# Fitting a Minibinder to the Surface of a Putative Antitoxin

The binder covers a surface where a glycine-rich loop meets helices bearing aromatic, small hydrophobic and charged side chains. This surface belongs to a putative toxin-antitoxin system antitoxin component (TIGR02293 family) from Alphaproteobacteria.

Target sequence, possibly a single domain: MTYAAIYHAPVTARIGRIREGVAATEAKDWLDLPDLGRNATLKALDLAVATFNRKVKERANLSPAESERVLGLARLVGQVEAMVRDAGGPADFDARAWLSRWLQEPLPALGHARPLDFLNTMEGQRLVSDTLAKAVSGAYA

Starting minibinder, 76 residues: SRKAEDREFKEILAPIVYLLKKLGKPKQAEEAVKEHTERMKKMSDEEFAEWLAKMYAFAGMLEQELKFRERRRRRR

Co-folded model of the target and the binder:
């Protein structure tokens, strides 16, 4: 399932994937964010690295709680891809790399906290998604 | 209403082209000019305003990318 598919999916389809549990092997591919790395990304999502690596090796599914946070991050990457596509930007824009770096930037809108610091809760991920939409759309207004 | 030629699309697209070239993406700069030029010719005034906002958002994303690259160079 691509980032674009996750972002554009109906809410009920994402809920279904959360309830089934995301395959750990698929989550591994989604969490490969340049400049952050997988371990730092897992820690930002409040996922235990050793438990995650074991589930990958065993080809197990993540729990619903783990799946919700992982899908939420994948949705943020899809949001960046959609924003670039809507602007007519290049199809090969590296949304993962861009988001990886943006997550680490202390933002005035977040009281100088990093978006990365909010990813471990779904309320925090909503805040990050809203901040992303505002930060980019207002840059030249 | 303004026609596509009257919208000064070269001036509007100049930030995108500049930033993409600075990022080492000259093919993407050429594609952006081609795509946006054709889209602008077909837009209503309302569509143009909406597109303009999206184009500036993308320019902002490119500026952040260039800033990240410069920051990493200096940290060496």

Every structure and outcome here comes from computation, with no assay behind it. Each variant is made from and compared with the working design, the best so far.

## Helix 3 and the face it covers

Problem: What happens when Q64K puts a positive charge on binder helix 3?

Solution: Predicted binding is weaker. The glutamine rests against target W98, whereas the lysine variant cannot be placed reliably. A charge may be costly beside this aromatic surface.

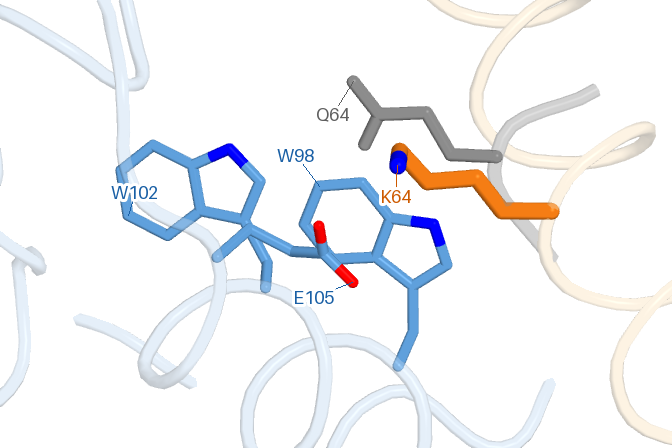
Q64K, with the old side chain gray, the new one orange, and target W98, W102 and E105 blue. Throughout, dashed lines are the polar contacts of just the one model drawn; the discussion ignores those that don't recur across predictions.

Problem: How does K54F, exchanging a charge for a ring earlier in that helix, fare?

Solution: It ranks lower. The lysine lies against target D86 and A87, and the complex becomes uncertain with phenylalanine. A flexible, positive side chain plausibly suits the acidic neighbor better.

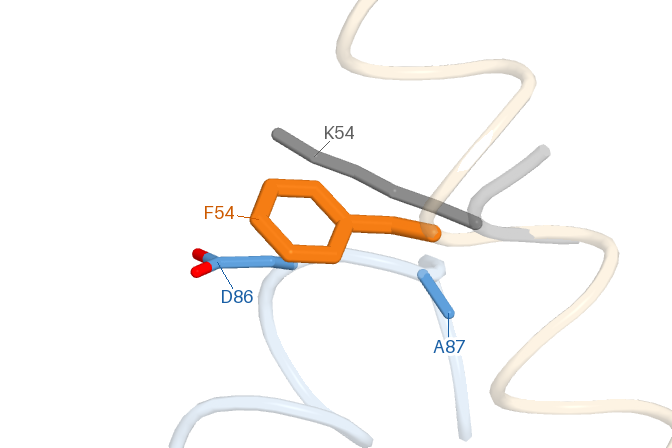
K54F beside target D86 and A87.

Problem: What does enlarging a helix 3 hydrophobic residue with L62W do?

Solution: The edit is predicted to be damaging. Leucine only grazes target F93, and tryptophan yields no dependable arrangement. A light contact need not mean there is room for a larger group.

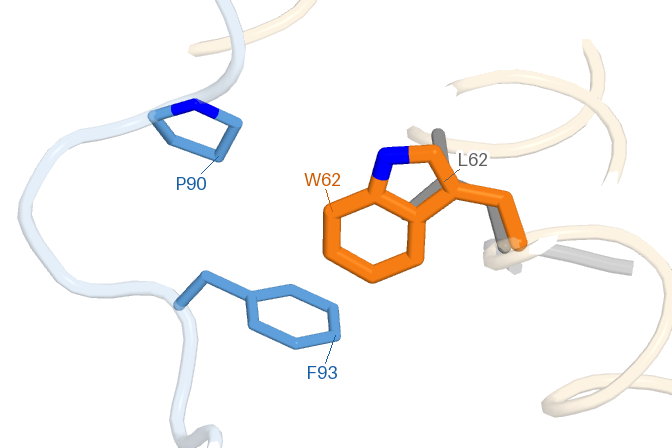
L62W near target P90 and F93.

Problem: Farther along helix 3, what follows from F68K?

Solution: The variant underperforms in silico. Phenylalanine leans on target R101 and E105. Lysine could in principle pair with the glutamate but also repel the arginine, and no reliable structure settles the matter.

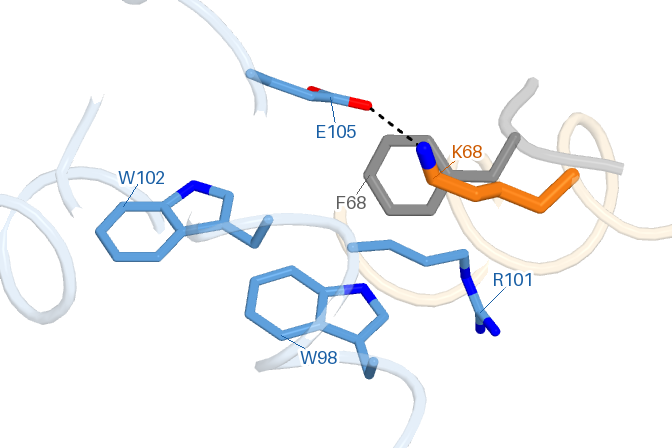
F68K with target W98, R101, W102 and E105.

Problem: And F68L, which keeps this position hydrophobic?

Solution: It also ranks below the working design, with its placement unresolved. Together, the two replacements suggest that the broad, flat ring matters against target R101 and E105, beyond hydrophobicity alone.

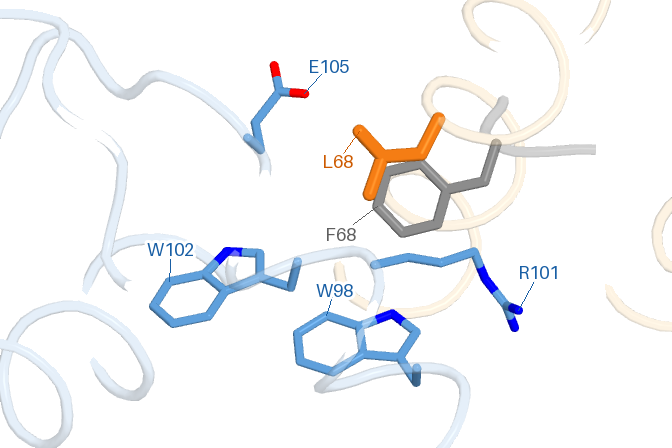
F68L with target W98, R101, W102 and E105.

Problem: How does the design respond to E63P, within helix 3?

Solution: The edit is predicted to be harmful. Glutamate merely brushes target Y140, yet the proline variant has no trustworthy docked position. Proline lacks a backbone amide hydrogen and probably distorts the helix.

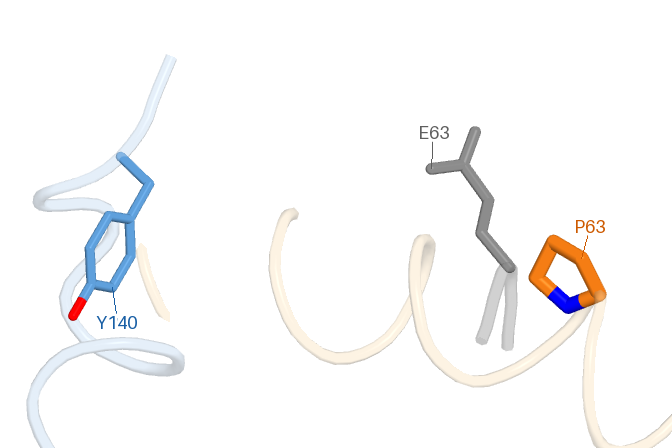
E63P near target Y140.

## Helix 2 and the target loop

Problem: What comes of H36Q, replacing a ring with a flexible amide on binder helix 2?

Solution: Predicted binding is stronger, and H36Q enters the working design. Histidine hydrogen-bonds to the backbone of target A87 and sits against G88, while glutamine only skims both. These lighter contacts do not explain the gain.

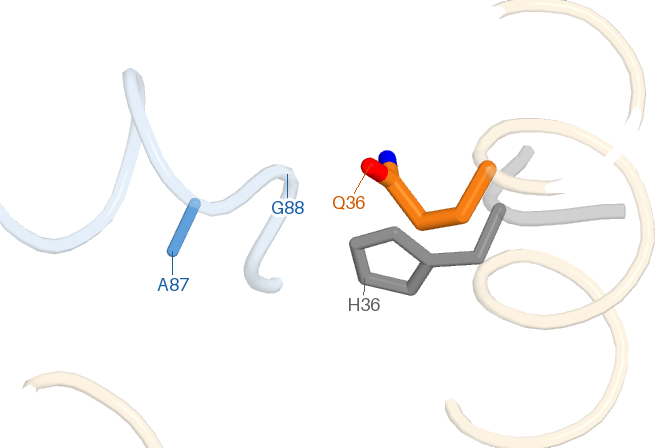
H36Q beside target A87 and G88.

Problem: Earlier in helix 2, what is the effect of making a polar residue hydrophobic with Q28M?

Solution: The variant ranks far lower. Glutamine touches target P90 and hydrogen-bonds to D92, while methionine leaves the binding geometry in doubt. Its inability to donate that bond is a likely cause.

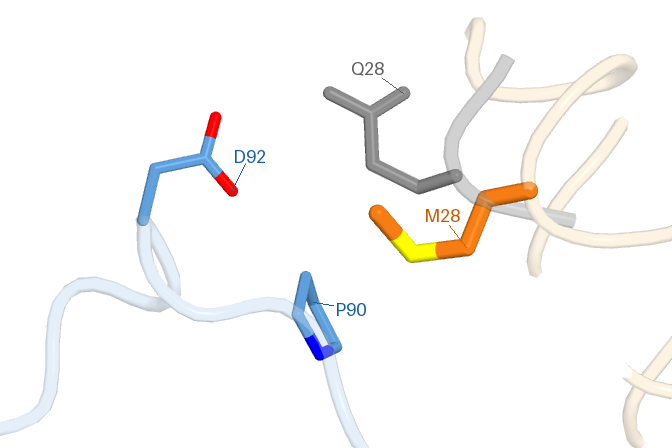
Q28M beside target P90 and D92.

## Helix 3 beside the target's aromatic residues

Problem: What does removing a single methyl group from helix 3 with A59G do?

Solution: It weakens predicted binding. Alanine nestles against target Y140, and no convincing complex emerges with glycine, which may both remove that contact and loosen the helix.

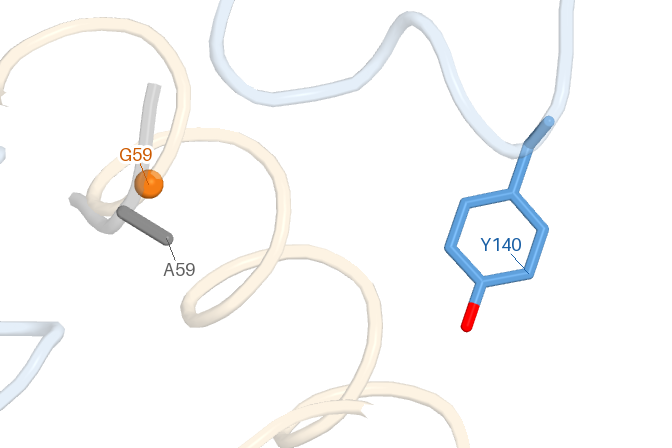
A59G beside target Y140.

Problem: How does Q64I, adding a branched hydrophobic side chain to helix 3, compare?

Solution: It ranks about the same and is not kept. Isoleucine retains the contact with target W98 and reaches W102, but binder R39 loses its hydrogen bond to the backbone of target D86. These changes may offset each other.

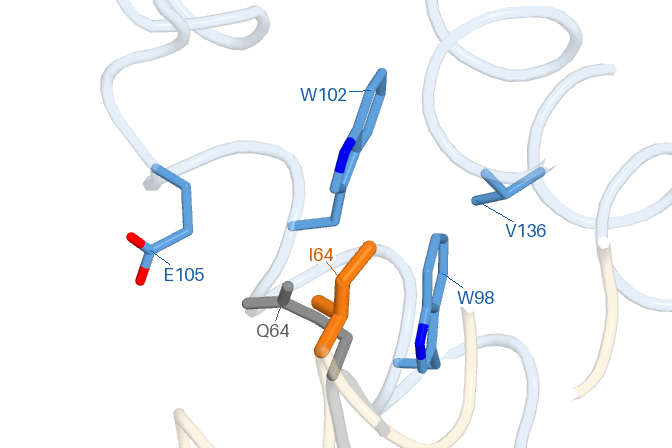
Q64I among target W98, W102, E105 and V136.

Problem: What about a shorter amide there, Q64N?

Solution: It is predicted to be tolerated, without gain, so glutamine stays. Both amides lie against target W98. Since isoleucine also fits, lysine's charge or length seems the likelier difficulty, although that edit precedes H36Q.

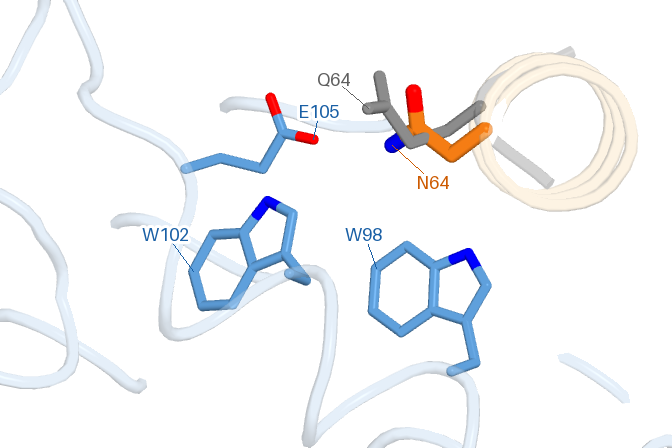
Q64N with target W98, W102 and E105.

## The rim of the interface

Problem: On helix 2, what happens when Q36F introduces a nonpolar ring?

Solution: Predicted binding is essentially unchanged, and glutamine remains. Its faint contacts with target A87 and G88 disappear, as do the links from binder R39 and K54 to target D86. The earlier gain may therefore owe more to removing histidine than to adding glutamine.

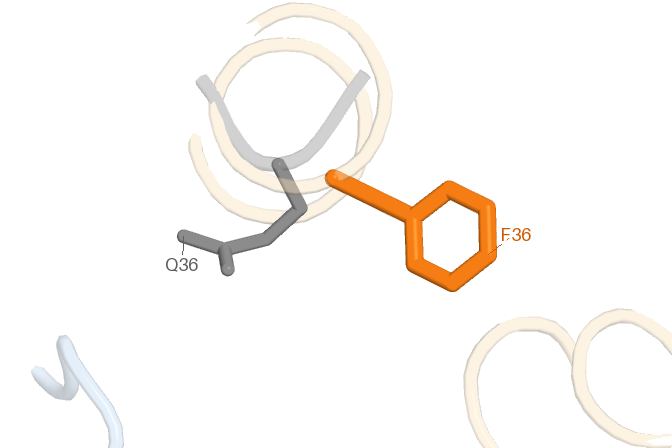
Q36F, with the old binder superimposed on the new pose and no target residue near enough to draw.

Problem: What does removing a charge near the end of helix 3 with R72N do?

Solution: The edit is predicted to be harmless, though it is not adopted. Arginine forms a salt bridge with target D35 but sits near the positive target R101. Asparagine makes no lasting contact, perhaps shedding attraction and repulsion alike.

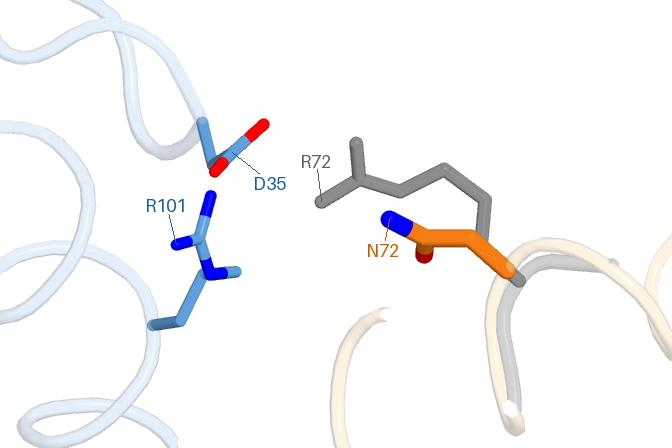
R72N with target D35 and R101.

Problem: How does shortening an acidic side chain on helix 2 with E35D affect the design?

Solution: The variant ranks level with the working design, which keeps glutamate. Neither residue engages the target consistently here, and the charge is preserved.

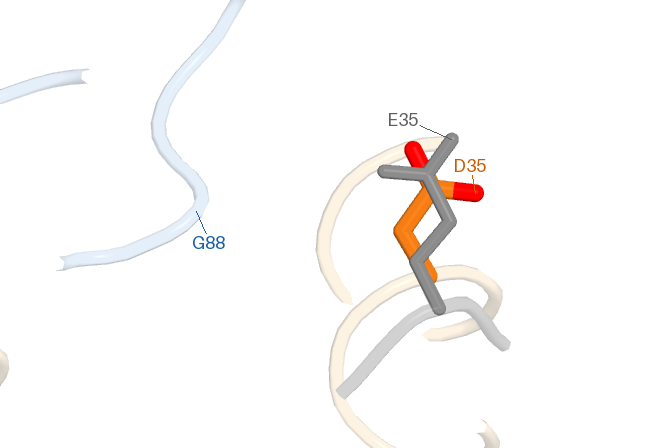
E35D near target G88.

Problem: In the binder loop before helix 2, what results from K25R?

Solution: Predicted binding holds steady, so lysine stays. Both residues form a salt bridge with target D92. Arginine also touches target P90, which apparently adds little.

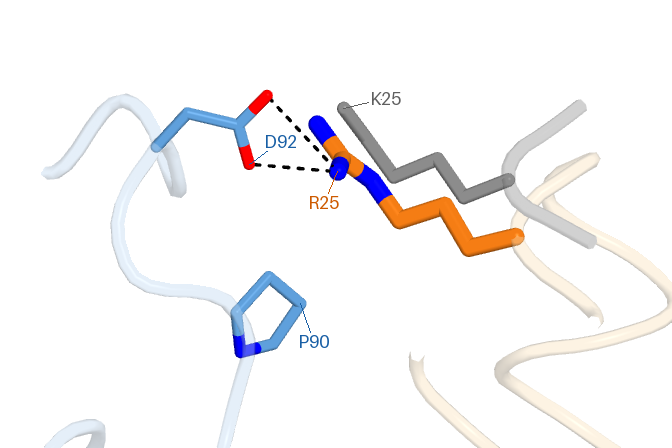
K25R beside target P90 and D92.

## Helix 1 and the positions facing the target loop

Problem: What happens when P15L replaces a proline in binder helix 1?

Solution: The variant ranks far higher and becomes the working design. Neither residue has a stable target contact, so the effect seems indirect, perhaps through a more regular helix that adjusts the binder's fit.

Elsewhere, binder Q28 gains packing against target D92, and binder E35 against target G88. Not every shift looks favorable: binder E31 approaches the like-charged target D92, binder L20 leaves target P90, and binder K25 and K54 lose their respective salt bridges to target D92 and D86.

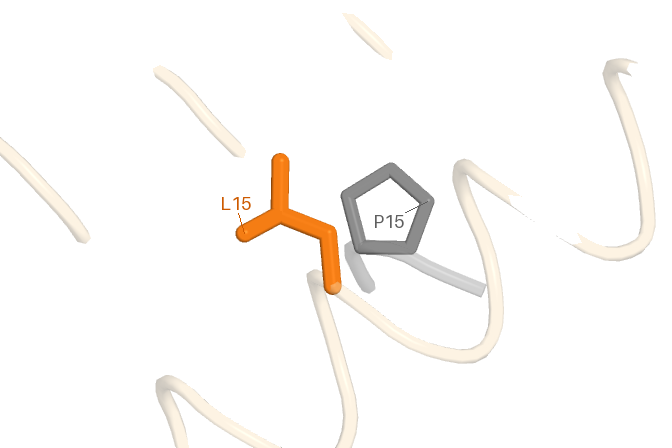
P15L, with no target residue close enough to show.

Problem: How does A32H, putting a larger polar side chain on helix 2, fare?

Solution: It underperforms in silico. Alanine scarcely reaches target G88, whereas histidine presses against it and hydrogen-bonds to the backbones of target A87 and G88. Binder L20 and K25 regain their contacts, and binder M55 meets target A87. However, binder Q28 loses its hydrogen bond and packing with target D92, which may outweigh these additions.

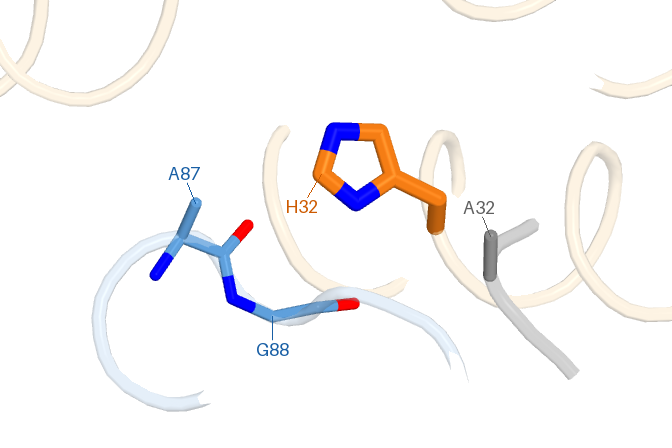
A32H beside target A87 and G88.

Problem: What does a smaller aromatic ring on helix 3, W51F, bring?

Solution: The edit is predicted to be advantageous and is carried forward. Tryptophan hydrogen-bonds to the backbones of target D86 and A87 and rests on A87. Phenylalanine gives up those bonds but covers both target A87 and G88, suggesting that shape counts for more here.

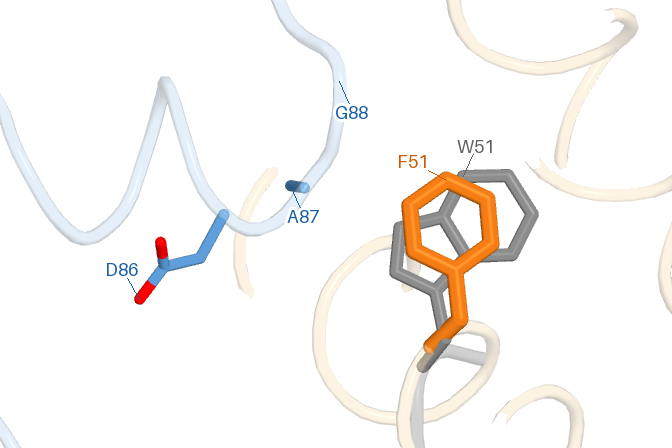
W51F with target D86, A87 and G88.

## The interface as a whole

The best design combines P15L/H36Q/W51F and ranks far higher than the start, with a confidently predicted interface.

Final sequence: SRKAEDREFKEILALIVYLLKKLGKPKQAEEAVKEQTERMKKMSDEEFAEFLAKMYAFAGMLEQELKFRERRRRRR

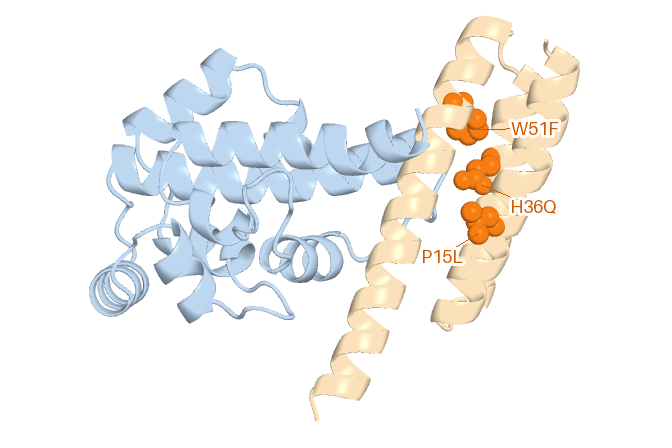
The final complex, with the target pale blue, the binder pale orange and side chains changed from the start as orange spheres.

The predictions favor a helix that lays hydrophobic side chains across the target. Binder F58 and M61 share target V84 and F93, with M61 also reaching target W98 and V136, while binder Y56 and A57 meet target Y140 and V136. Binder E65 and R71 form salt bridges with target R101 and E105. These roles rest on modelled contacts alone, since no variant tests them.

Among the tested binder positions on that helix, the predictions prefer phenylalanine at 51 and 68, lysine at 54, alanine at 59 and leucine at 62, while 64 accepts several neutral residues. Facing the target loop, they favor glutamine at binder position 28, hydrogen-bonded to target D92, with a small residue at 32 and glutamine over histidine at 36. Away from the target, they strongly prefer leucine to proline at 15.

They disfavor proline or glycine at the helical sites tested, lysine at 64, loss of the ring at 68, and extra bulk at 32 or 62. Added contacts alone do not ensure stronger predicted binding, particularly when they come at the expense of the bond to target D92.